An arginine on a loop of adenylate kinase sat in the middle of this binding site, pairing its positive charge with that of a second arginine on a nearby helix. Facing them was a 66-residue minibinder that met the enzyme with two helices. Every structure and outcome described here came from computer prediction, and none was measured in a lab.

The target sequence: MEILIITGPPYSGKGTQCNVLKELLGFEHISTGDRCREEKQNGTALGKIMSEYEEKGDLVPDAIIKDLFSKILDENKSRAGIILDGYPRTKPQVDDLLELVKSKNMEIGKVINIDVPKSELLIRAKKRAETSNRKDDASPQTHLKRIEIFEEMTRPAIEYMKSKMKVLTFDGLGTIEEITERIKDCLV

The starting binder: GLFTKAQLEIILAAVFASIPYWDYRLEDALDRIMGGEALRDLQQSERRYNETFDLRQTIKAMIAAA

Computed backbone of the complex, before any changes:
């Protein structure tokens, strides 16, 4: 099974590129948030644990995400490949993933990093705030917090991954089609 | 009573480790905004994300003052 990681900040267009890569490679797309929701909806052992932490208002430990990915790797081991979307996003999560794949005799193939500078992320967040005044979006302050978390936790994790695995960095400025073509040229 | 610096660092590590869960939940809800069912998930995940974020900032400030 080939394991592909796709990473990038909020507002990078990462989700669109995940869909393109899924179709191009025939790989299974693994979205961490979607899997958390499915585990809860299906009432699995992990889903019940997640619900217990949420109901009590407790801090949800990262070990739950590690256990989720241990399950995901086992479930998909017979596939041609998977695309990990949004995991890992911290240095400890990088170490957890490396431990999991080693223990299962698996390897990380490549990391596709869609790079957008913080200054551009702030512009995109501001534009979103000006065009979205609806209850069906998070507040502008929440979007700024997500950018700050990315800069503080995930960008350093991406730099850390460069010392551990093959990271291919692509400029996230330009059209979706331009970014897609750059990525396709490096994969096929 | 006052927490020691060592105790605050333990709390900070636990809060740090808990941010990704609600960041994932919030991201999933934002991606599903076009569905009415996502609104409750968005409200919950945004509230919990902000609570965890703000707690982390508070603990960092307490450590800096120690």
């Amino acid at each position: 099974m080939e394991i592909l990681i796709i990473t990038g900040p909020p507002y990078s267009g990462k989700g669109t590129q995940c869909n393109v890569l899924k179709e191009l490679l025939g790989f299974e797309h693994i979205s961490t948030g979607d899997r958390c929701r499915e585990e809860k909806q299906n009432g699995t052992a992990l889903g019940k644990i997640m619900s217990e932490y949420e109901e009590k208002g407790d801090l949800v430990p990262d070990a739950i995400i590690k256990d989720l990915f241990s399950k995901i790797l086992d479930e998909n081991k017979s596939r041609a490949g998977i695309i990990l979307d949004g995991y890992p996003r911290t240095k400890p999560q990088v170490d957890d993933l490396l431990e999991l794949v080693k223990s299962k005799n698996m390897e990380i193939g490549k990391v596709i990093n869609i790079d957008v500078p913080k200054s551009e992320l702030l512009i995109r967040a501001k534009k979103r705030a000006e065009t979205s005044n609806r209850k069906d979006d998070a507040s502008p302050q929440t979007h700024l917090k997500r950018i700050e978390i990315f800069e503080e936790m995930t960008r350093p994790a991406i730099e850390y991954m460069k010392s551990k695995m093959k990271v291919l960095t692509f400029d996230g400025l330009g059209t979706i089609e331009e970014i897609t073509e750059r990525i396709k040229d490096c994969l096929v | 009573g006052l927490f020691t610096k060592a105790q605050l660092e333990i709390i900070l590590a636990a809060v740090f480790a808990s941010i990704p869960y609600w960041d994932y939940r919030l991201e999933d809800a934002l991606d599903r905004i076009m569905g009415g069912e996502a609104l409750r998930d968005l409200q919950q995940s945004e509230r919990r994300y902000n609570e965890t974020f703000d707690l982390r900032q508070t603990i960092k400030a307490m450590i800096a003052a120690a």

The binder's first helix offered Asp23 and Glu27 to those arginines, the target's Arg89 and Arg146. Its second helix ran along the target from Asp136 to Met153. Each mutant was made from the running best and compared with it, beginning with this design.

Asn50Asp was predicted to reduce binding sharply. On the binder's second helix, Asn50 had hydrogen-bonded to the target's Thr142 and Lys145, and the mutant could not be placed reliably. Aspartate has nearly the same shape but is charged and cannot donate a hydrogen bond, so the neutral amide may have mattered.

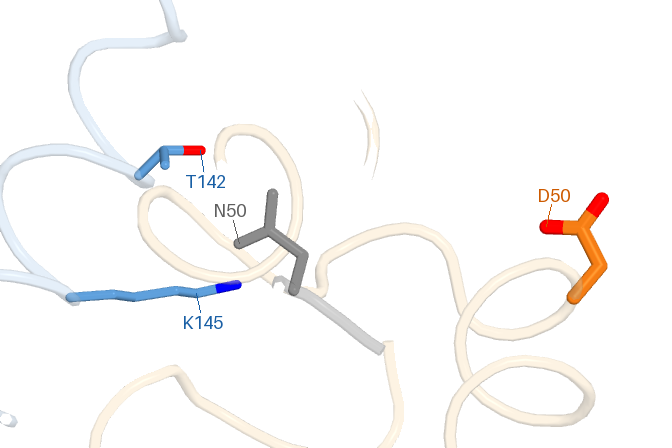
Asn50Asp overlaid on the earlier pose, with the old side chain in gray, the new one in orange and the target's Thr142 and Lys145 in blue. Here and below, any dashes link polar atoms that lie close in one sampled model; some don't hold up in repeat predictions, and the text doesn't count them.

Modelled binding with Arg56Pro worsened greatly. Farther along the second helix, Arg56 had formed a salt bridge with the target's Glu152 and rested against Met153. No convincing complex emerged with proline, which removes the charge and probably also disturbed the helix.

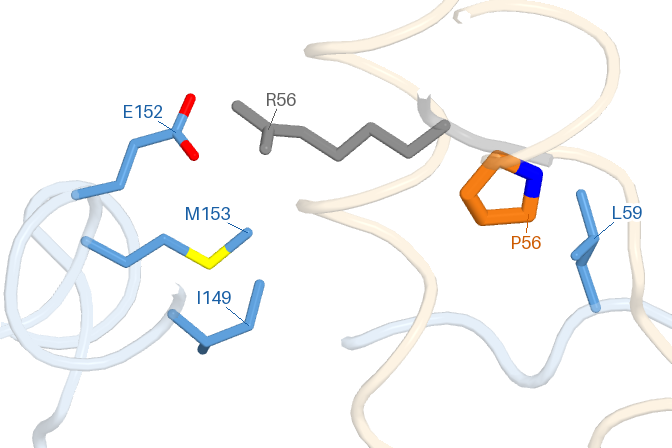
Arg56Pro laid onto the earlier pose, near the target's Ile149, Glu152 and Met153.

The expected effect of Tyr21Thr on affinity was severely detrimental. From the first helix, Tyr21 had packed against the target's Cys36, Met50, Glu54 and Val60 and hydrogen-bonded to Glu54. The mutant's position on the target was uncertain, but threonine was probably too short to fill that space.

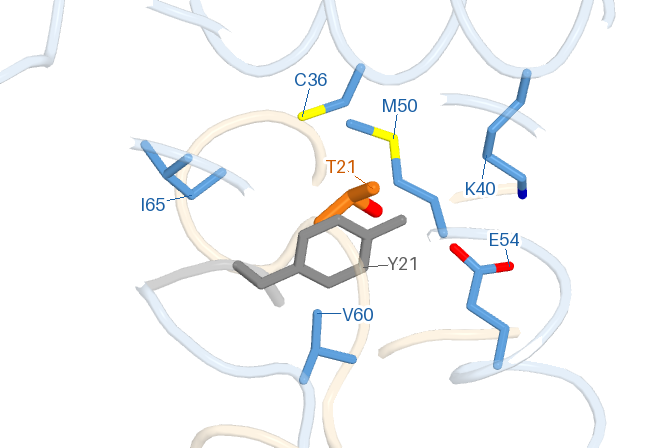
Tyr21Thr superimposed on the earlier pose, among the target's Cys36, Met50, Glu54 and Val60.

Asn50Leu appeared highly detrimental to predicted binding, and it gave no dependable arrangement of the two proteins. Leucine is close to asparagine in size, but its side chain cannot hydrogen-bond to the target's Thr142 or Lys145. Together with the aspartate result, this suggested a need for the amide itself.

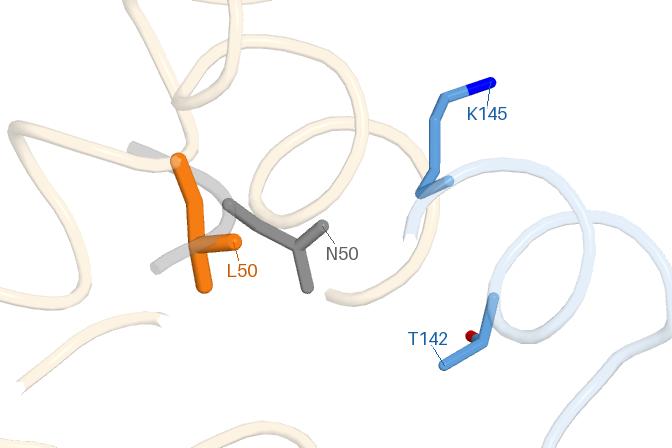
Asn50Leu beside the target's Thr142 and Lys145.

Glu46Val sent computed binding steeply downward. Glu46, on the second helix, had hydrogen-bonded to the target's Thr142 and to both the side chain and backbone of Ser139. The mutant had no clear docking position, plausibly because a short, nonpolar valine could replace none of those bonds.

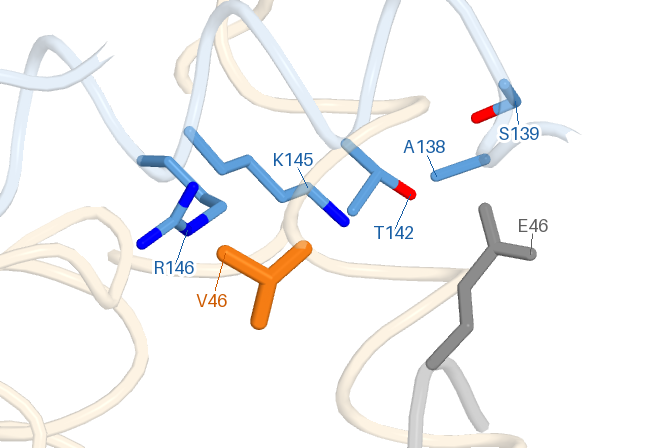
Glu46Val set onto the earlier pose, by the target's Ala138, Ser139 and Thr142.

The Val15Met mutant roughly kept its predicted affinity. On the first helix, Val15 had only grazed the target's Leu59, whereas the longer methionine settled against it. Other contacts came and went, including the loss of binder Arg56's packing against the target's Met153. The starting design remained the running best.

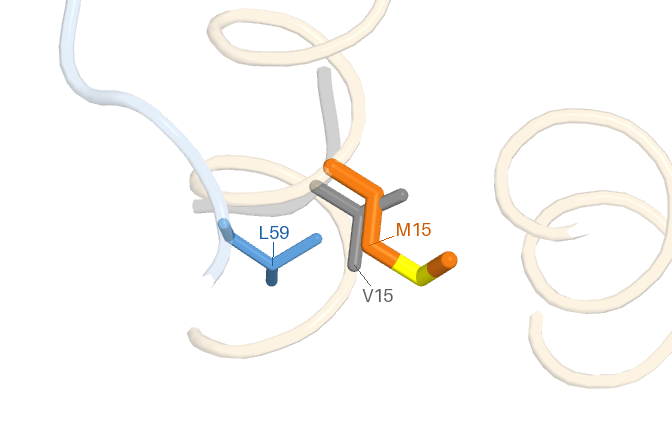
Val15Met next to the target's Leu59.

Glu27Lys was predicted to reduce binding drastically. The binder's Glu27 had formed salt bridges with the target's Arg89 and Arg146, and with lysine there was no trustworthy placement. The likely cause was the charge reversal, which would turn attraction to both arginines into repulsion.

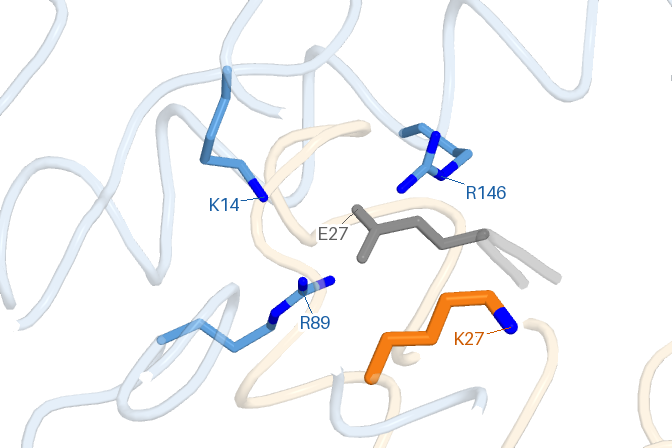
Glu27Lys overlaid on the earlier pose, with the target's Lys14, Arg89 and Arg146.

Modelled binding with Met34Gly improved, and this mutant became the running best. Neither residue made lasting contact with the target from this spot in the binder's connecting loop. The differences lay along the first helix: Val15, Phe16 and Ala17 gained contacts with the target's Leu59, Glu152 and Asp62, respectively, while Phe16 left the target's Thr90 and Pro92, and Ile19 left its Met153. A more flexible loop may have let the helix resettle, though the contacts did not directly explain the gain.

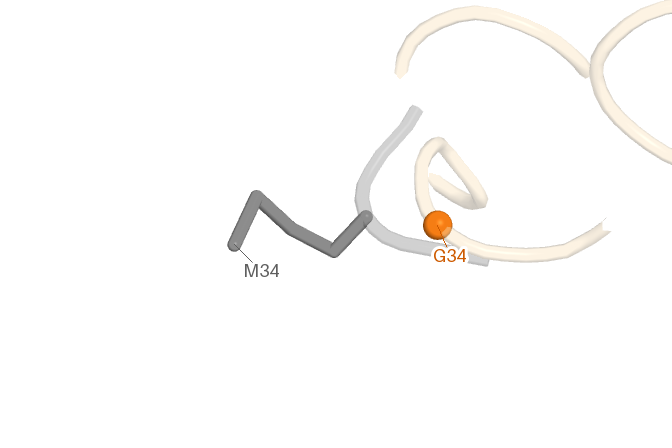
Met34Gly, with no target residue near enough to be drawn.

Tyr24Asn had little expected effect on affinity and was not kept. Tyr24, on the first helix, had packed against the target's Thr32, Ile65, Gly86 and Arg89, hydrogen-bonding to Gln93 and the Gly86 backbone. Asparagine gave up Ile65 and Gln93, retained the rest and added a hydrogen bond to Arg89. That bond, along with packing regained by the binder's Phe16 and Ile19, may have made up for the missing ring.

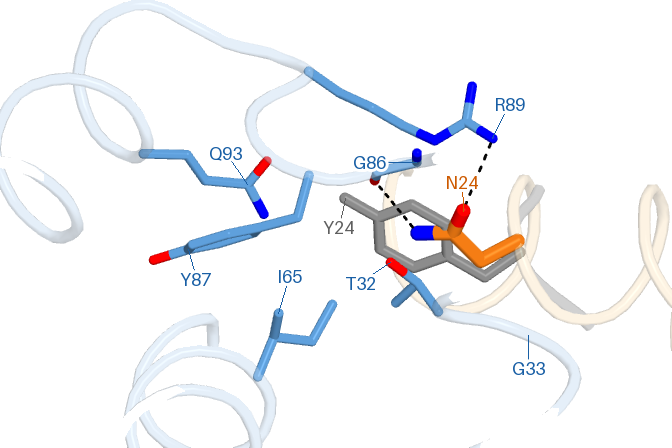
Tyr24Asn among the target's Thr32, Ile65, Gly86, Arg89 and Gln93.

Pro20Ile appeared beneficial to predicted binding and joined Met34Gly in the running best. The binder's Pro20 had leaned on the target's Met153, while isoleucine lay against Arg89 and Thr90 instead. The new packing could explain the gain, as could removing a proline from the first helix, since proline lacks the backbone hydrogen that helps hold a helix together.

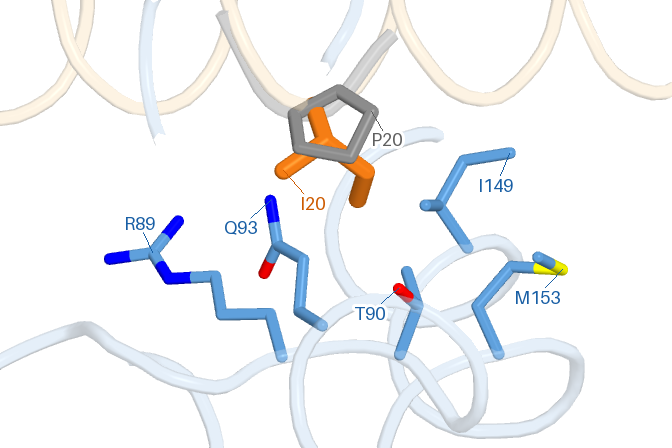
Pro20Ile with the target's Arg89, Thr90 and Met153.

Tyr21Leu moved computed binding downward. In the running best, Tyr21 touched the target's Met50, Glu54, Val60 and Ile65. Leucine held on to Val60 and Ile65 but lost the others, including the hydrogen bond to Glu54. As with threonine, a smaller side chain seemed unable to span both the hydrophobic patch and its polar edge.

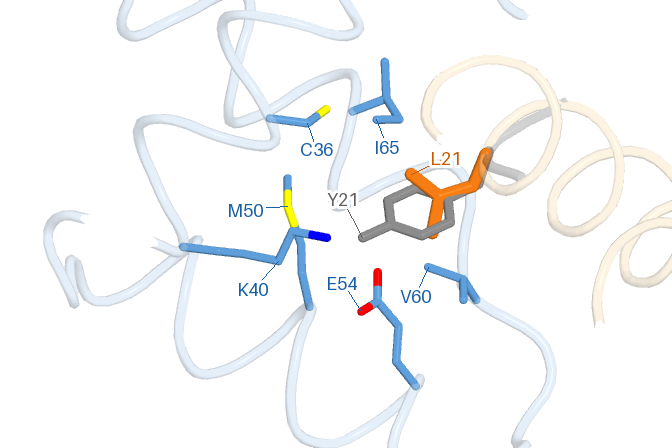
Tyr21Leu facing the target's Met50, Glu54, Val60 and Ile65.

The Ile19Ser mutant lost a great deal of predicted affinity. Ile19, on the first helix, had nestled against the target's Ile149, which serine scarcely reached. Among other shifts, the binder's Arg56 lost a salt bridge to the target's Glu148. Leaving a hydrophobic surface poorly covered probably cost more than the contacts gained elsewhere could repay.

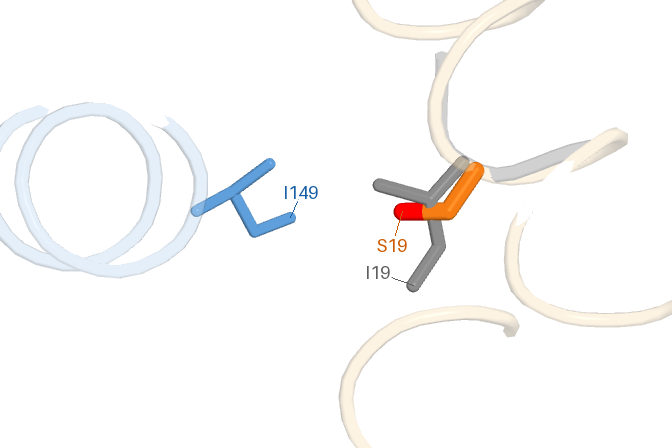
Ile19Ser opposite the target's Ile149.

Arg56Lys was predicted to do essentially nothing to binding, so arginine stayed. Both side chains formed salt bridges with the target's Glu148 and Glu152 and lay against Ile149. Set beside the proline result, this suggested that a long, positive residue comfortable in a helix was enough here.

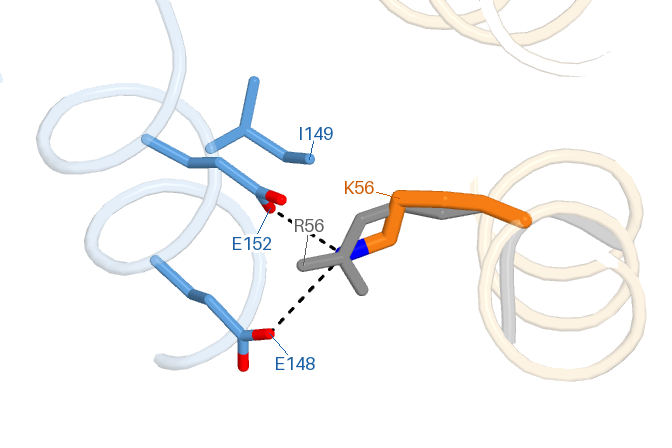
Arg56Lys alongside the target's Glu148, Ile149 and Glu152.

Modelled binding with Asp28Gln held about level, leaving the running best unchanged. Asp28, on the first helix, had a salt bridge to the target's Arg37 but also sat near the negative Asp34. Glutamine gave up the salt bridge, relieved the repulsion and hydrogen-bonded to Asp34. Those effects may simply have cancelled.

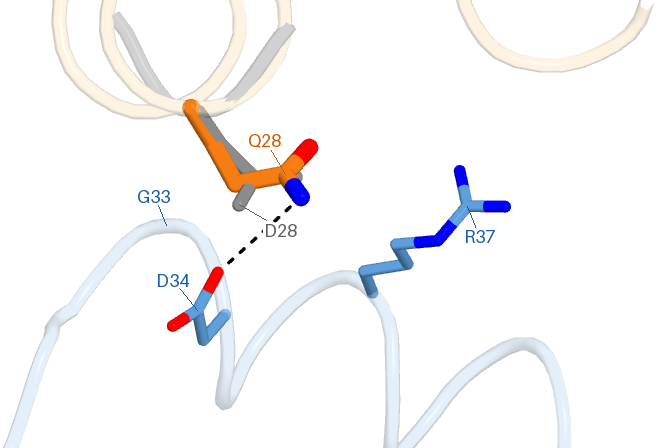
Asp28Gln near the target's Gly33, Asp34 and Arg37.

The expected effect of Glu46Phe on affinity was strongly detrimental. The ring packed against the target's Asp137, Ala138 and Thr142, but glutamate's hydrogen bonds to Ser139 and Thr142 were gone. The binder's Leu30 and Leu42 also lost touch with Asp137. With both a small and a large hydrophobic replacement faring badly, the polar bonds looked like this position's main contribution.

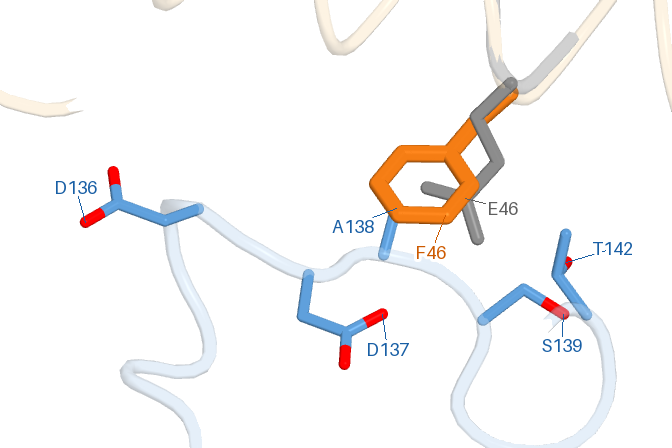
Glu46Phe beside the target's Asp137, Ala138, Ser139 and Thr142.

Ile33Gly appeared beneficial to predicted binding and was carried into the running best. In the binder's loop, Ile33 had rested on the target's Asp136. Glycine made no consistent contact, while the binder's Tyr49 picked up packing against the target's Thr142. That exchange alone hardly explained the result, but a second glycine next to Gly34 may have given the helices more freedom to seat themselves.

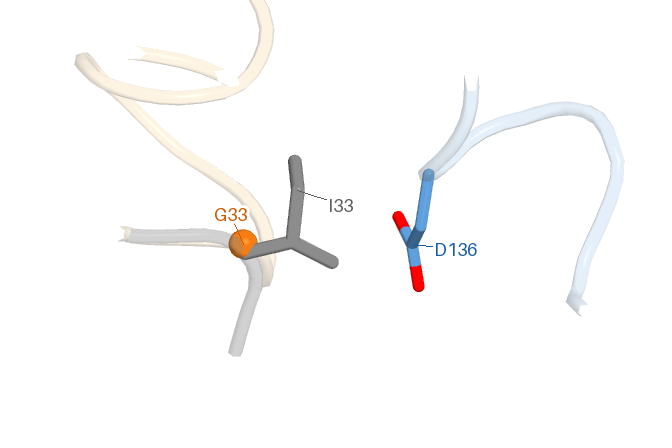
Ile33Gly next to the target's Asp136.

Asp23Tyr pushed computed binding downward. The binder's Asp23 had formed salt bridges with the target's Arg89 and Arg146. Tyrosine packed against both arginines and Ile149 but offered no negative charge, and the binder's Tyr21 slipped away from the target's Ile65. Extra bulk seemed a poor substitute for charge pairing.

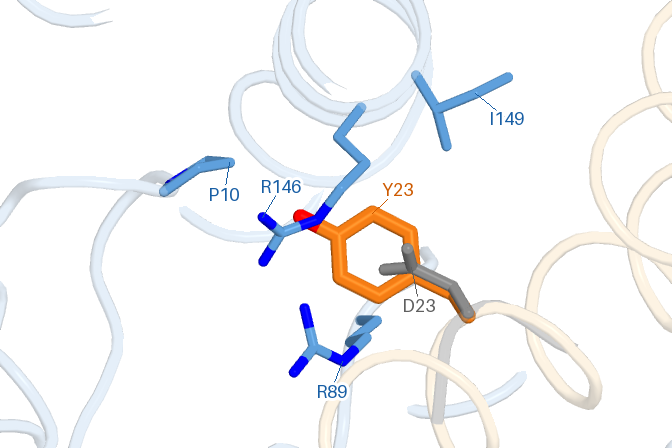
Asp23Tyr with the target's Arg89, Arg146 and Ile149.

The Leu39Lys mutant kept about the same predicted affinity and was not adopted. Early in the second helix, Leu39 had merely brushed the target's Lys135 and Asp136, and lysine made only glancing contact with Lys135. The position was probably too peripheral for the new charge to matter.

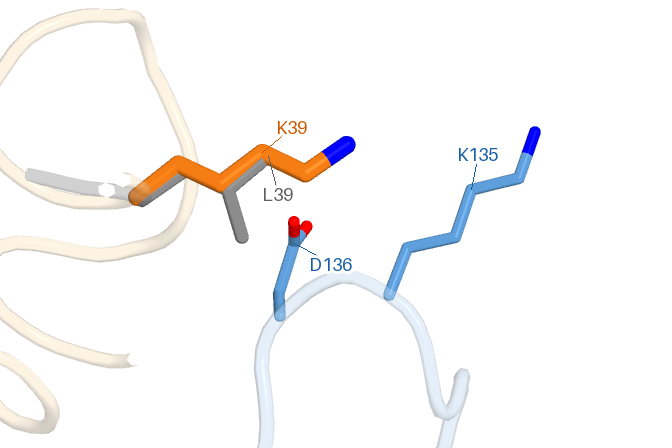
Leu39Lys near the target's Lys135 and Asp136.

The best design overall combined Pro20Ile, Ile33Gly and Met34Gly. It ranked far above the starting binder, and its interface was predicted with confidence.

Its sequence: GLFTKAQLEIILAAVFASIIYWDYRLEDALDRGGGGEALRDLQQSERRYNETFDLRQTIKAMIAAA

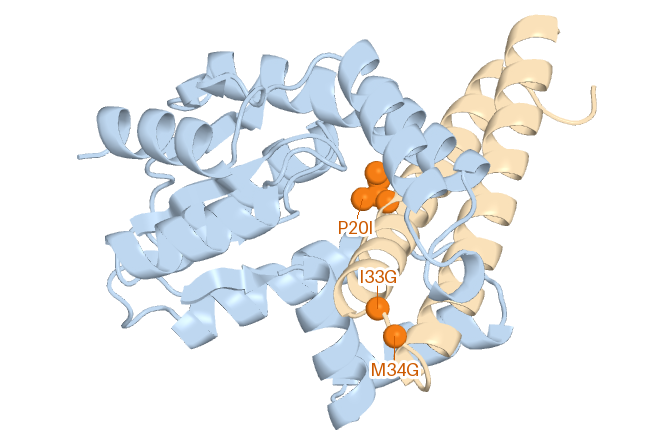
The final complex, with the target in pale blue, the binder in pale orange and the side chains changed by Pro20Ile, Ile33Gly and Met34Gly as orange spheres.

Taken together, the predictions favored a binder that met the target's Arg89 and Arg146 with acidic side chains at positions 23 and 27. On the same helix, they favored isoleucine at 19 to cover the target's Ile149, isoleucine over proline at 20, and a tyrosine at 21 long enough to reach both Val60 and Glu54 of the target.

On the second helix, the preferred residues were polar: glutamate at 46 for the target's Ser139 and Thr142, asparagine at 50 for its Thr142 and Lys145, and arginine or lysine at 56 for its Glu148 and Glu152. Between the helices, glycines at 33 and 34 did better than bulky hydrophobic residues. Binder positions 15, 24, 28 and 39 each tolerated the one alternative tried.

The changes to avoid, by these predictions, were removing or reversing the negative charge facing the arginines, shrinking the side chains at 19 or 21, putting proline at 56, and giving up the hydrogen-bonding groups at 46 or 50. At 23 and 46, the modelled interface favored the matching polar partner even over an aromatic ring that packed against the target.